Student: Which surface of the target does this nanobody cover?

Tutor: A largely helical face of a bacterial DUF2267 domain-containing protein, mixing hydrophobic and polar side chains. The structures and binding outcomes here all come from computation, not measurement.

Student: These are the sequences, each numbered sequentially rather than by an antibody scheme.

Target: MSTNGLEVFDKTLQTTHIWLNEITAEIGPDRQVAWKVLSTVLHKLRDRLPVEVCAHLSAELPLLIRGVFYDQYQPARQPSDCRDFDEFTAEVSEWLTDTRPVDPKDAILSVFRALSRHLPEGQVRKVQEALPGDIREAWRNAALDVHPPPVQGERGRYGETGEPARA

Starting binder: QVQLVESGGGLVQAGGSLRLSCAASGFTFSIYLMAWYRQAPGKQRELVAAIVTFGLTESADFVKGRFTISRGNAKNTVYLQMNSLSVEDTAVYYCATQFVGEDTFVPDYWGQGTQVTVSS

Structure prediction before any mutation:
Amino acid sequence: MSTNGLEVFDKTLQTTHIWLNEITAEIGPDRQVAWKVLSTVLHKLRDRLPVEVCAHLSAELPLLIRGVFYDQYQPARQPSDCRDFDEFTAEVSEWLTDTRPVDPKDAILSVFRALSRHLPEGQVRKVQEALPGDIREAWRNAALDVHPPPVQGERGRYGETGEPARA
Amino acid sequence: QVQLVESGGGLVQAGGSLRLSCAASGFTFSIYLMAWYRQAPGKQRELVAAIVTFGLTESADFVKGRFTISRGNAKNTVYLQMNSLSVEDTAVYYCATQFVGEDTFVPDYWGQGTQVTVSS
Repeated sequence: MSTNGLEVFDKTLQTTHIWLNEITAEIGPDRQVAWKVLSTVLHKLRDRLPVEVCAHLSAELPLLIRGVFYDQYQPARQPSDCRDFDEFTAEVSEWLTDTRPVDPKDAILSVFRALSRHLPEGQVRKVQEALPGDIREAWRNAALDVHPPPVQGERGRYGETGEPARA
Repeated sequence: QVQLVESGGGLVQAGGSLRLSCAASGFTFSIYLMAWYRQAPGKQRELVAAIVTFGLTESADFVKGRFTISRGNAKNTVYLQMNSLSVEDTAVYYCATQFVGEDTFVPDYWGQGTQVTVSS
């Protein structure tokens, strides 16, 4: 029994920190920028997915990141219109204007690689298949060298605070 | 410049209620965890409750349903509704905050505190 009282927050903070470290390794060391990149890309991705795909994807996300994924979600307006990767990039770039410059393609691909690294391969494939072909192929190409985490990191991925059906 | 300003403390009889407020400025409120801590005389400061932007909350076991943390993002304010107060709740209550992406919950910024005194 914890006398400090916040076990749920401690676990989800630790998991979120792992994702942010991976993103900062690709786009630069500012973790607040990495947080904004993660949240922006997740929102734009979410808004291009059918509701059923969003539900399955979010079930695989760590608790804090799942909360970000659903923040301000409006499923009645889904999926929003987006024709290709350049249009997707332009929309992400519009939301990344308030800090030091980050290449919006690098930002998007860093998040796609994090998703491929942490989520089950079959789930990533289903999300990719629900996207326009140009975006799907950009993701697949960026993640060619990404491998699922080894077995020894398995139990720490979601912690006890998440609800994923699988580990 | 980060500022956290608590208000709403005071004297209340046991069984009563108070609502504390913490007005925040000088940082991007939406990417910070907000928390309430308290410190009774001669005791170590202890966490009461914490909240993130999308409404996930956690409270210490000793408040068990009596205290509710909430936040008004449009007003950059976090609240603590304190019900069923007892003498043991007498303390200085502090608002505190930390960037949400740190790996442990150790607040970077603190308010000056507001006194809550519960009389029997």

What does the first trial, V52L in CDR2, do?

Tutor: Predicted binding is improved, so Leu52 enters the parent sequence, the best design so far. Valine lies against target Phe9 and Leu64, whereas the longer leucine keeps only Phe9. Binder Glu58 also loses its hydrogen bonds to the target backbone at Val8 and Phe9, so the contacts don't explain the gain.

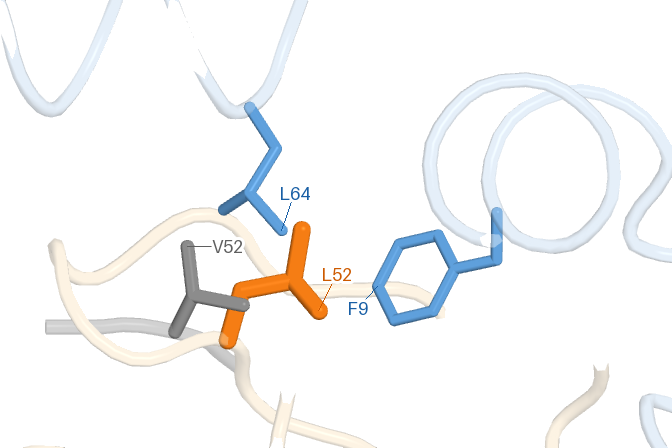
V52L beside target Phe9 and Leu64, with the old side chain gray, the new one orange and target residues blue. Each close-up shows one of several predicted models, with close polar atoms joined by dashes; the discussion ignores those that don't recur across predictions.

Student: And D103E with T104H, in CDR3?

Tutor: Predicted affinity rises, and both substitutions are kept. Glu103 rests on target His17 as aspartate does, but without the backbone hydrogen bond. Position 104 only grazes target Leu13 and Gln14 either way, and binder Glu58 shifts from target Leu6 to Gly5. Nothing here clearly accounts for the rise or singles out one substitution.

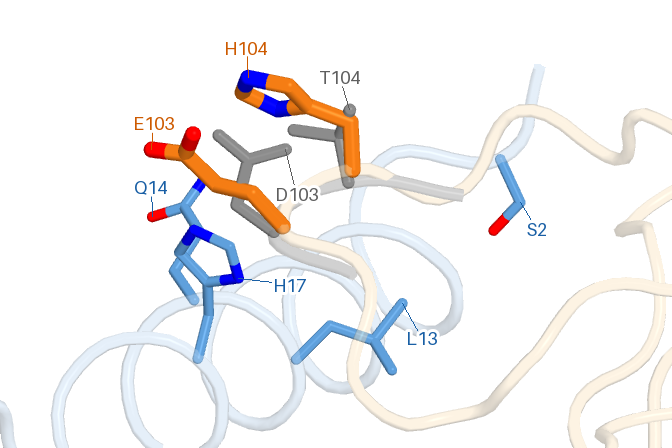
D103E and T104H with target Ser2, Leu13, Gln14 and His17.

Student: What about V100A and G101A in the same loop?

Tutor: Predicted binding is greatly reduced, and the variant cannot be placed reliably. In the parent sequence, Val100 sits against target Trp35 and Leu64, while the Gly101 backbone hydrogen-bonds to target His17. Shrinking valine may cost hydrophobic contact, and replacing glycine may restrict the loop's shape.

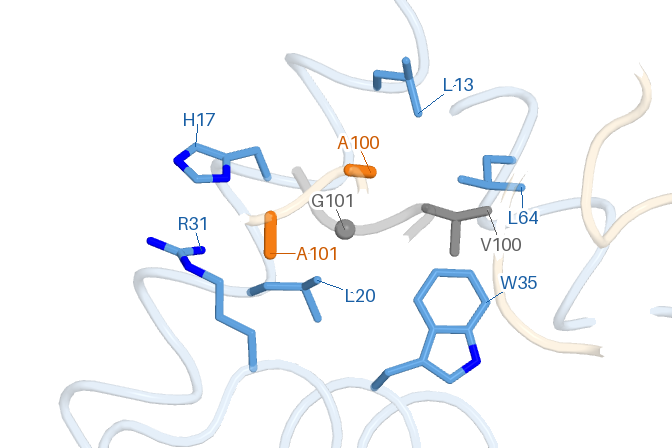
V100A and G101A overlaid on the parent pose, near target His17, Trp35 and Leu64.

Student: How does L52T with E58A fare in CDR2?

Tutor: Predicted affinity falls steeply, leaving no dependable pose. In the parent sequence both positions touch target Phe9, and Glu58 also meets target Gly5. Threonine's hydroxyl may suit that aromatic surface poorly, though this trial cannot separate the substitutions.

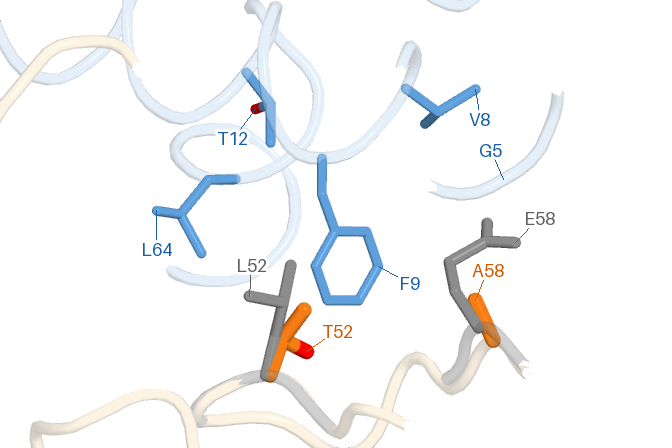
L52T and E58A overlaid on the parent pose, near target Gly5, Phe9 and Leu64.

Student: Suppose E58A comes with I31Y, in CDR1?

Tutor: That pair improves predicted binding, and both join the parent sequence. Tyr31 covers target Gln32 and Trp35 as isoleucine does, perhaps fitting better with its broad ring. Ala58 retains target Gly5 and Phe9 without carrying a charge, and the binder's Gly101 backbone gains a hydrogen bond to target Arg31. Neither substitution earns sole credit, but L52T now looks the likelier cause of the previous loss.

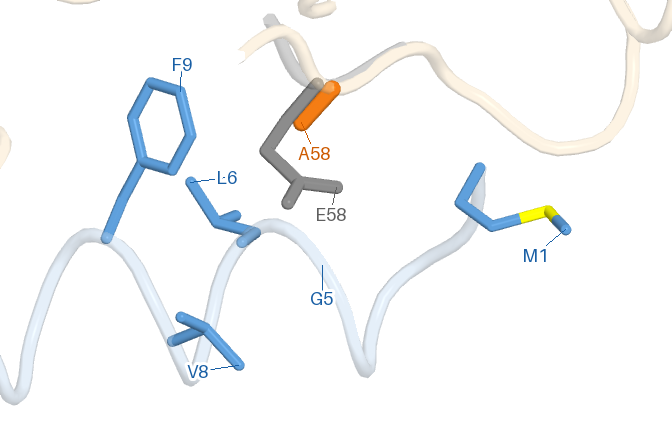
E58A with target Gly5, Leu6, Val8 and Phe9.

Student: What happens with L56F in CDR2 and F99Y in CDR3?

Tutor: Predicted binding is much reduced. Phe56 keeps target Phe9 and Leu63 and adds Val8. Tyr99 gains hydrogen bonds to the target backbone at Arg31 and Gln32 but loses target Leu20. Its hydroxyl may displace the ring from a hydrophobic spot, or Phe56 may be too bulky; the added contacts do not ensure a better design.

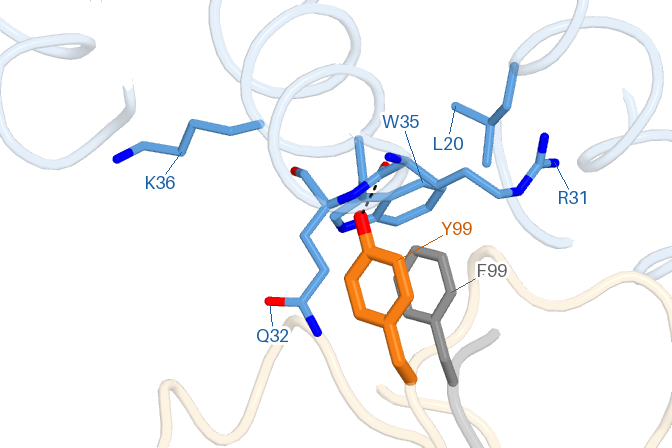
F99Y among target Leu20, Arg31, Gln32 and Trp35.

Student: And Y32W alone, in CDR1?

Tutor: Predicted affinity falls. Binder Tyr32 hydrogen-bonds to target Gln32, which tryptophan merely brushes. Binder Tyr31 also loses that glutamine, and framework Asp61 loses target Ser2. Tyrosine probably offers a bonding geometry that the larger indole cannot match.

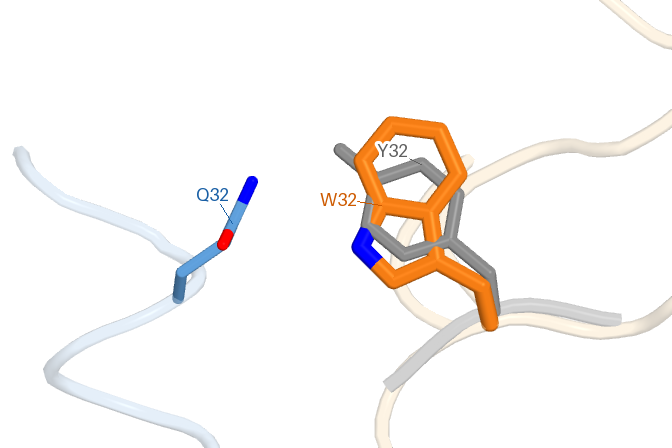
Y32W beside target Gln32.

Student: What of Y31L together with I51V in CDR2?

Tutor: There is a large fall in predicted affinity. Leu31 still reaches target Gln32 and Trp35, and position 51 hardly meets target Phe9 in either form. However, binder Gly101 loses its bond to target Arg31, and binder Asp61 leaves target Ser2. The ring at 31 may help seat the binder, or Ile51 may support CDR2 from within.

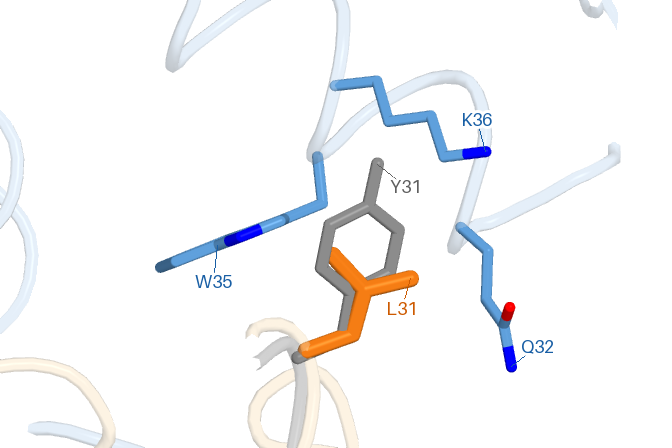
Y31L with target Gln32, Trp35 and Lys36.

Student: How about G101E and E102D in CDR3?

Tutor: They sharply reduce predicted binding. The Gly101 backbone bonds to target His17 and Arg31 give way to a Glu101 hydrogen bond with target Gln32. Position 102, previously marginal, picks up His17 through its backbone, while binder Phe99 loses target Trp35. This suggests a rearranged loop, and fits the earlier loss when Gly101 is replaced.

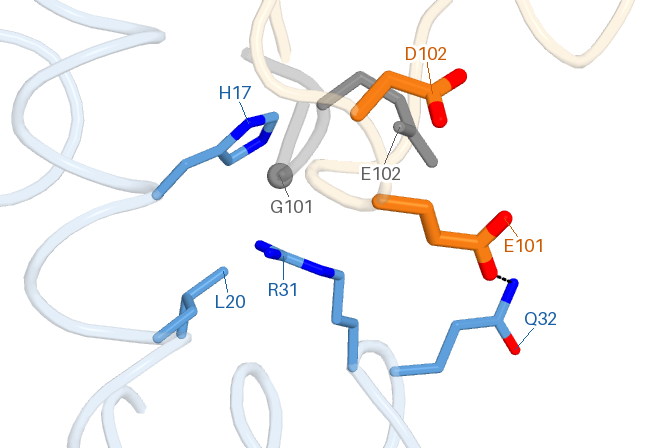
G101E and E102D with target His17, Leu20, Arg31 and Gln32.

Student: What does F54R in CDR2 do alongside F99T?

Tutor: Predicted affinity falls a long way, with no trustworthy placement. In the parent sequence, Phe54 spans target Leu64, Gly67, Val68 and Asp71, and Phe99 lies among target Leu20, Arg31, Gln32 and Trp35. Polar replacements plausibly give up nonpolar packing at both patches.

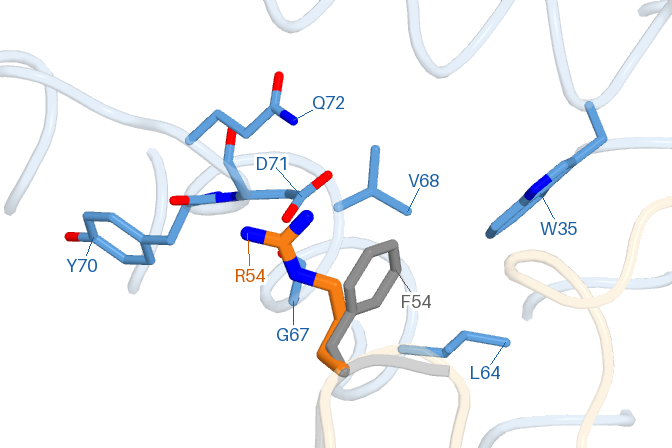
F54R overlaid on the parent pose, near target Leu64, Gly67, Val68 and Asp71.

Student: And F54V?

Tutor: Predicted binding is essentially unchanged, and the parent sequence keeps Phe54. Valine holds on to target Gly67 and Val68 while giving up Leu64 and Asp71. A smaller hydrophobic side chain apparently suffices here.

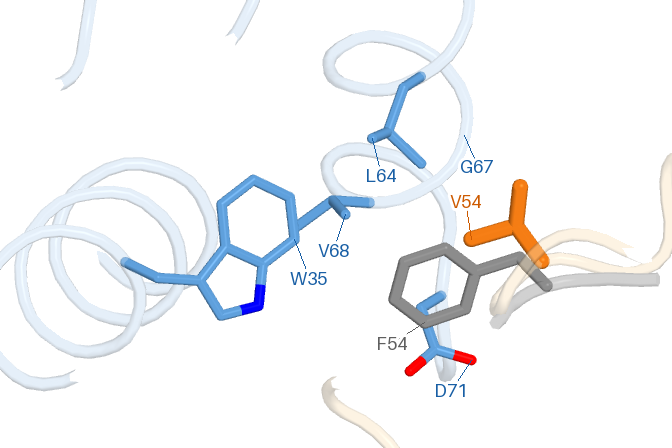
F54V with target Leu64, Gly67, Val68 and Asp71.

Student: What about F54D with S59Y, also in CDR2?

Tutor: Predicted binding is heavily reduced, and no convincing pose emerges. Aspartate would bring a negative charge to a mostly nonpolar patch beside target Asp71, which is probably costly. Binder Ser59 only skims target Ser2, but a bulky tyrosine there could contribute too.

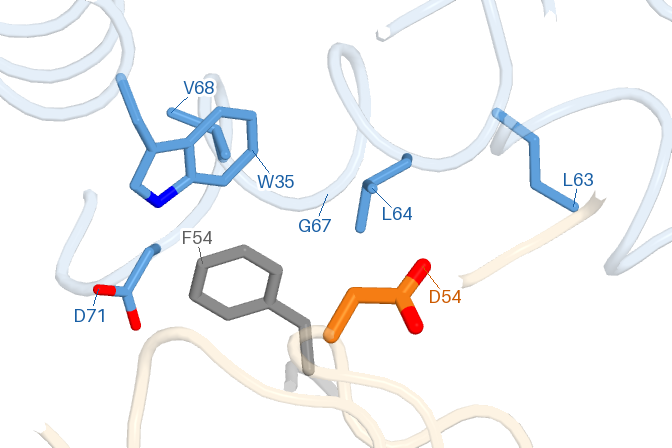
F54D overlaid on the parent pose, near target Leu64, Val68 and Asp71.

Student: How does L52W do?

Tutor: Predicted affinity falls drastically, and the binder's position becomes uncertain. Leu52 nestles against target Phe9, where there is probably too little room for tryptophan, however hydrophobic it is.

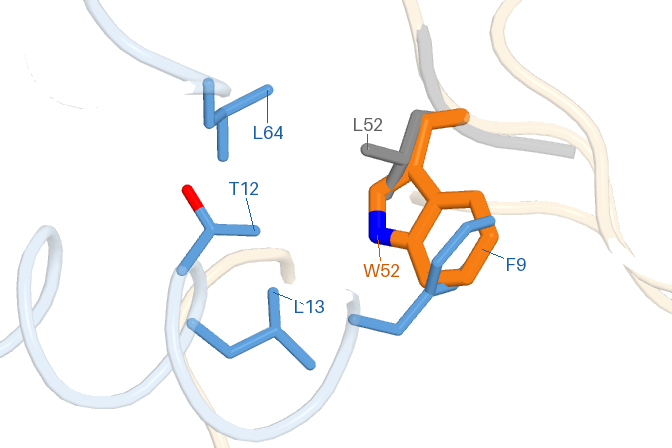
L52W overlaid on the parent pose, near target Phe9, Thr12, Leu13 and Leu64.

Student: And F54R by itself?

Tutor: It greatly reduces predicted binding. The binder adopts a different pose, with Arg54 away from the patch around target Val68. It instead forms a salt bridge with target Glu26 and a backbone hydrogen bond with target Asp145, close to the like charge of target Arg113. The original patch seems unsuited to a charge of either sign.

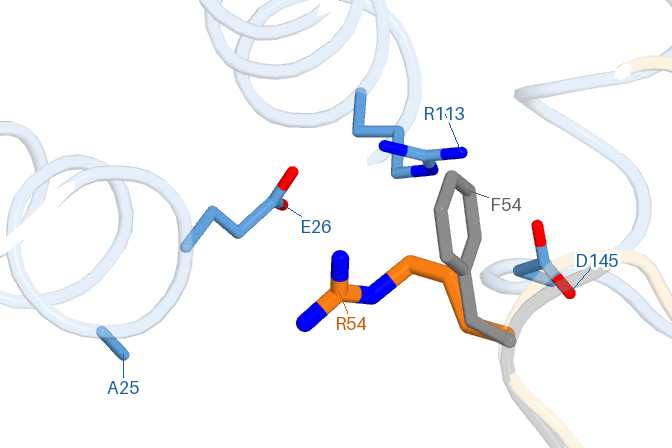
F54R with the old binder overlaid on the new pose, near target Glu26, Arg113 and Asp145.

Student: What comes of Y31V with L52W?

Tutor: Predicted affinity falls far below that of the parent sequence, without a reliable pose. Valine removes the ring lying on target Gln32 and Trp35, and tryptophan presumably crowds target Phe9. Since L52W alone causes a large fall, the effect of Y31V is unclear.

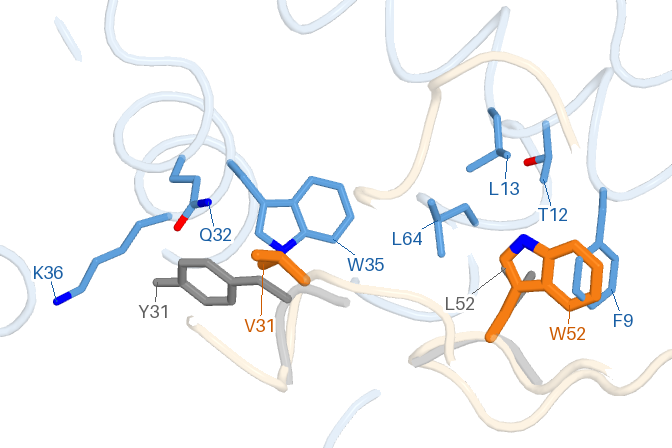
Y31V and L52W overlaid on the parent pose, near target Phe9, Gln32 and Trp35.

Student: Which design ranks best overall?

Tutor: The one carrying I31Y, V52L, E58A, D103E and T104H. Its predicted binding is greatly improved over the start, and its interface is modelled with confidence.

Best design: QVQLVESGGGLVQAGGSLRLSCAASGFTFSYYLMAWYRQAPGKQRELVAAILTFGLTASADFVKGRFTISRGNAKNTVYLQMNSLSVEDTAVYYCATQFVGEEHFVPDYWGQGTQVTVSS

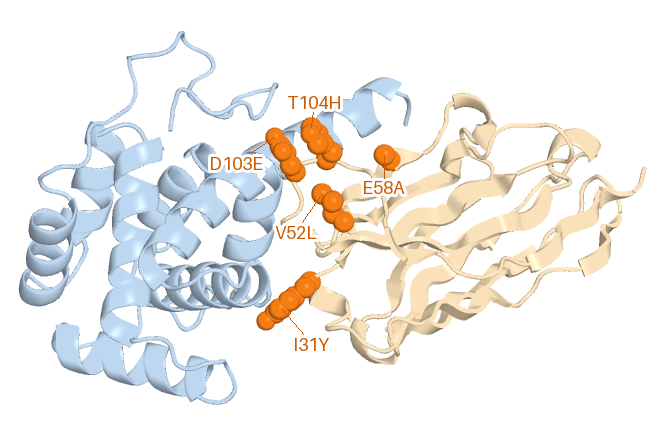
The whole final complex, with the target pale blue, the binder pale orange and side chains that differ from the start as orange spheres.

Student: So what does this target want from a binder?

Tutor: Around target Phe9, the predictions favor modest nonpolar side chains: leucine at binder position 52, accompanied by Leu56 and Ala58. At target Gly67 and Val68, they favor a hydrophobic residue at binder position 54, either phenylalanine or valine.

Around target Gln32 and Trp35, they favor binder Tyr32 for its hydrogen bond, with Tyr31, Phe99 and Val100 for packing. Binder Gly101 offers its backbone to target His17 and Arg31, and binder Glu103 also rests on that histidine. Only positions 32, 52 and 54 are tested singly, so the other preferences are less certain.

The predictions argue against tryptophan at 32 or 52, charge at 54 and, more tentatively, a polar residue at 52 or changes to the CDR3 stretch from 99 to 101.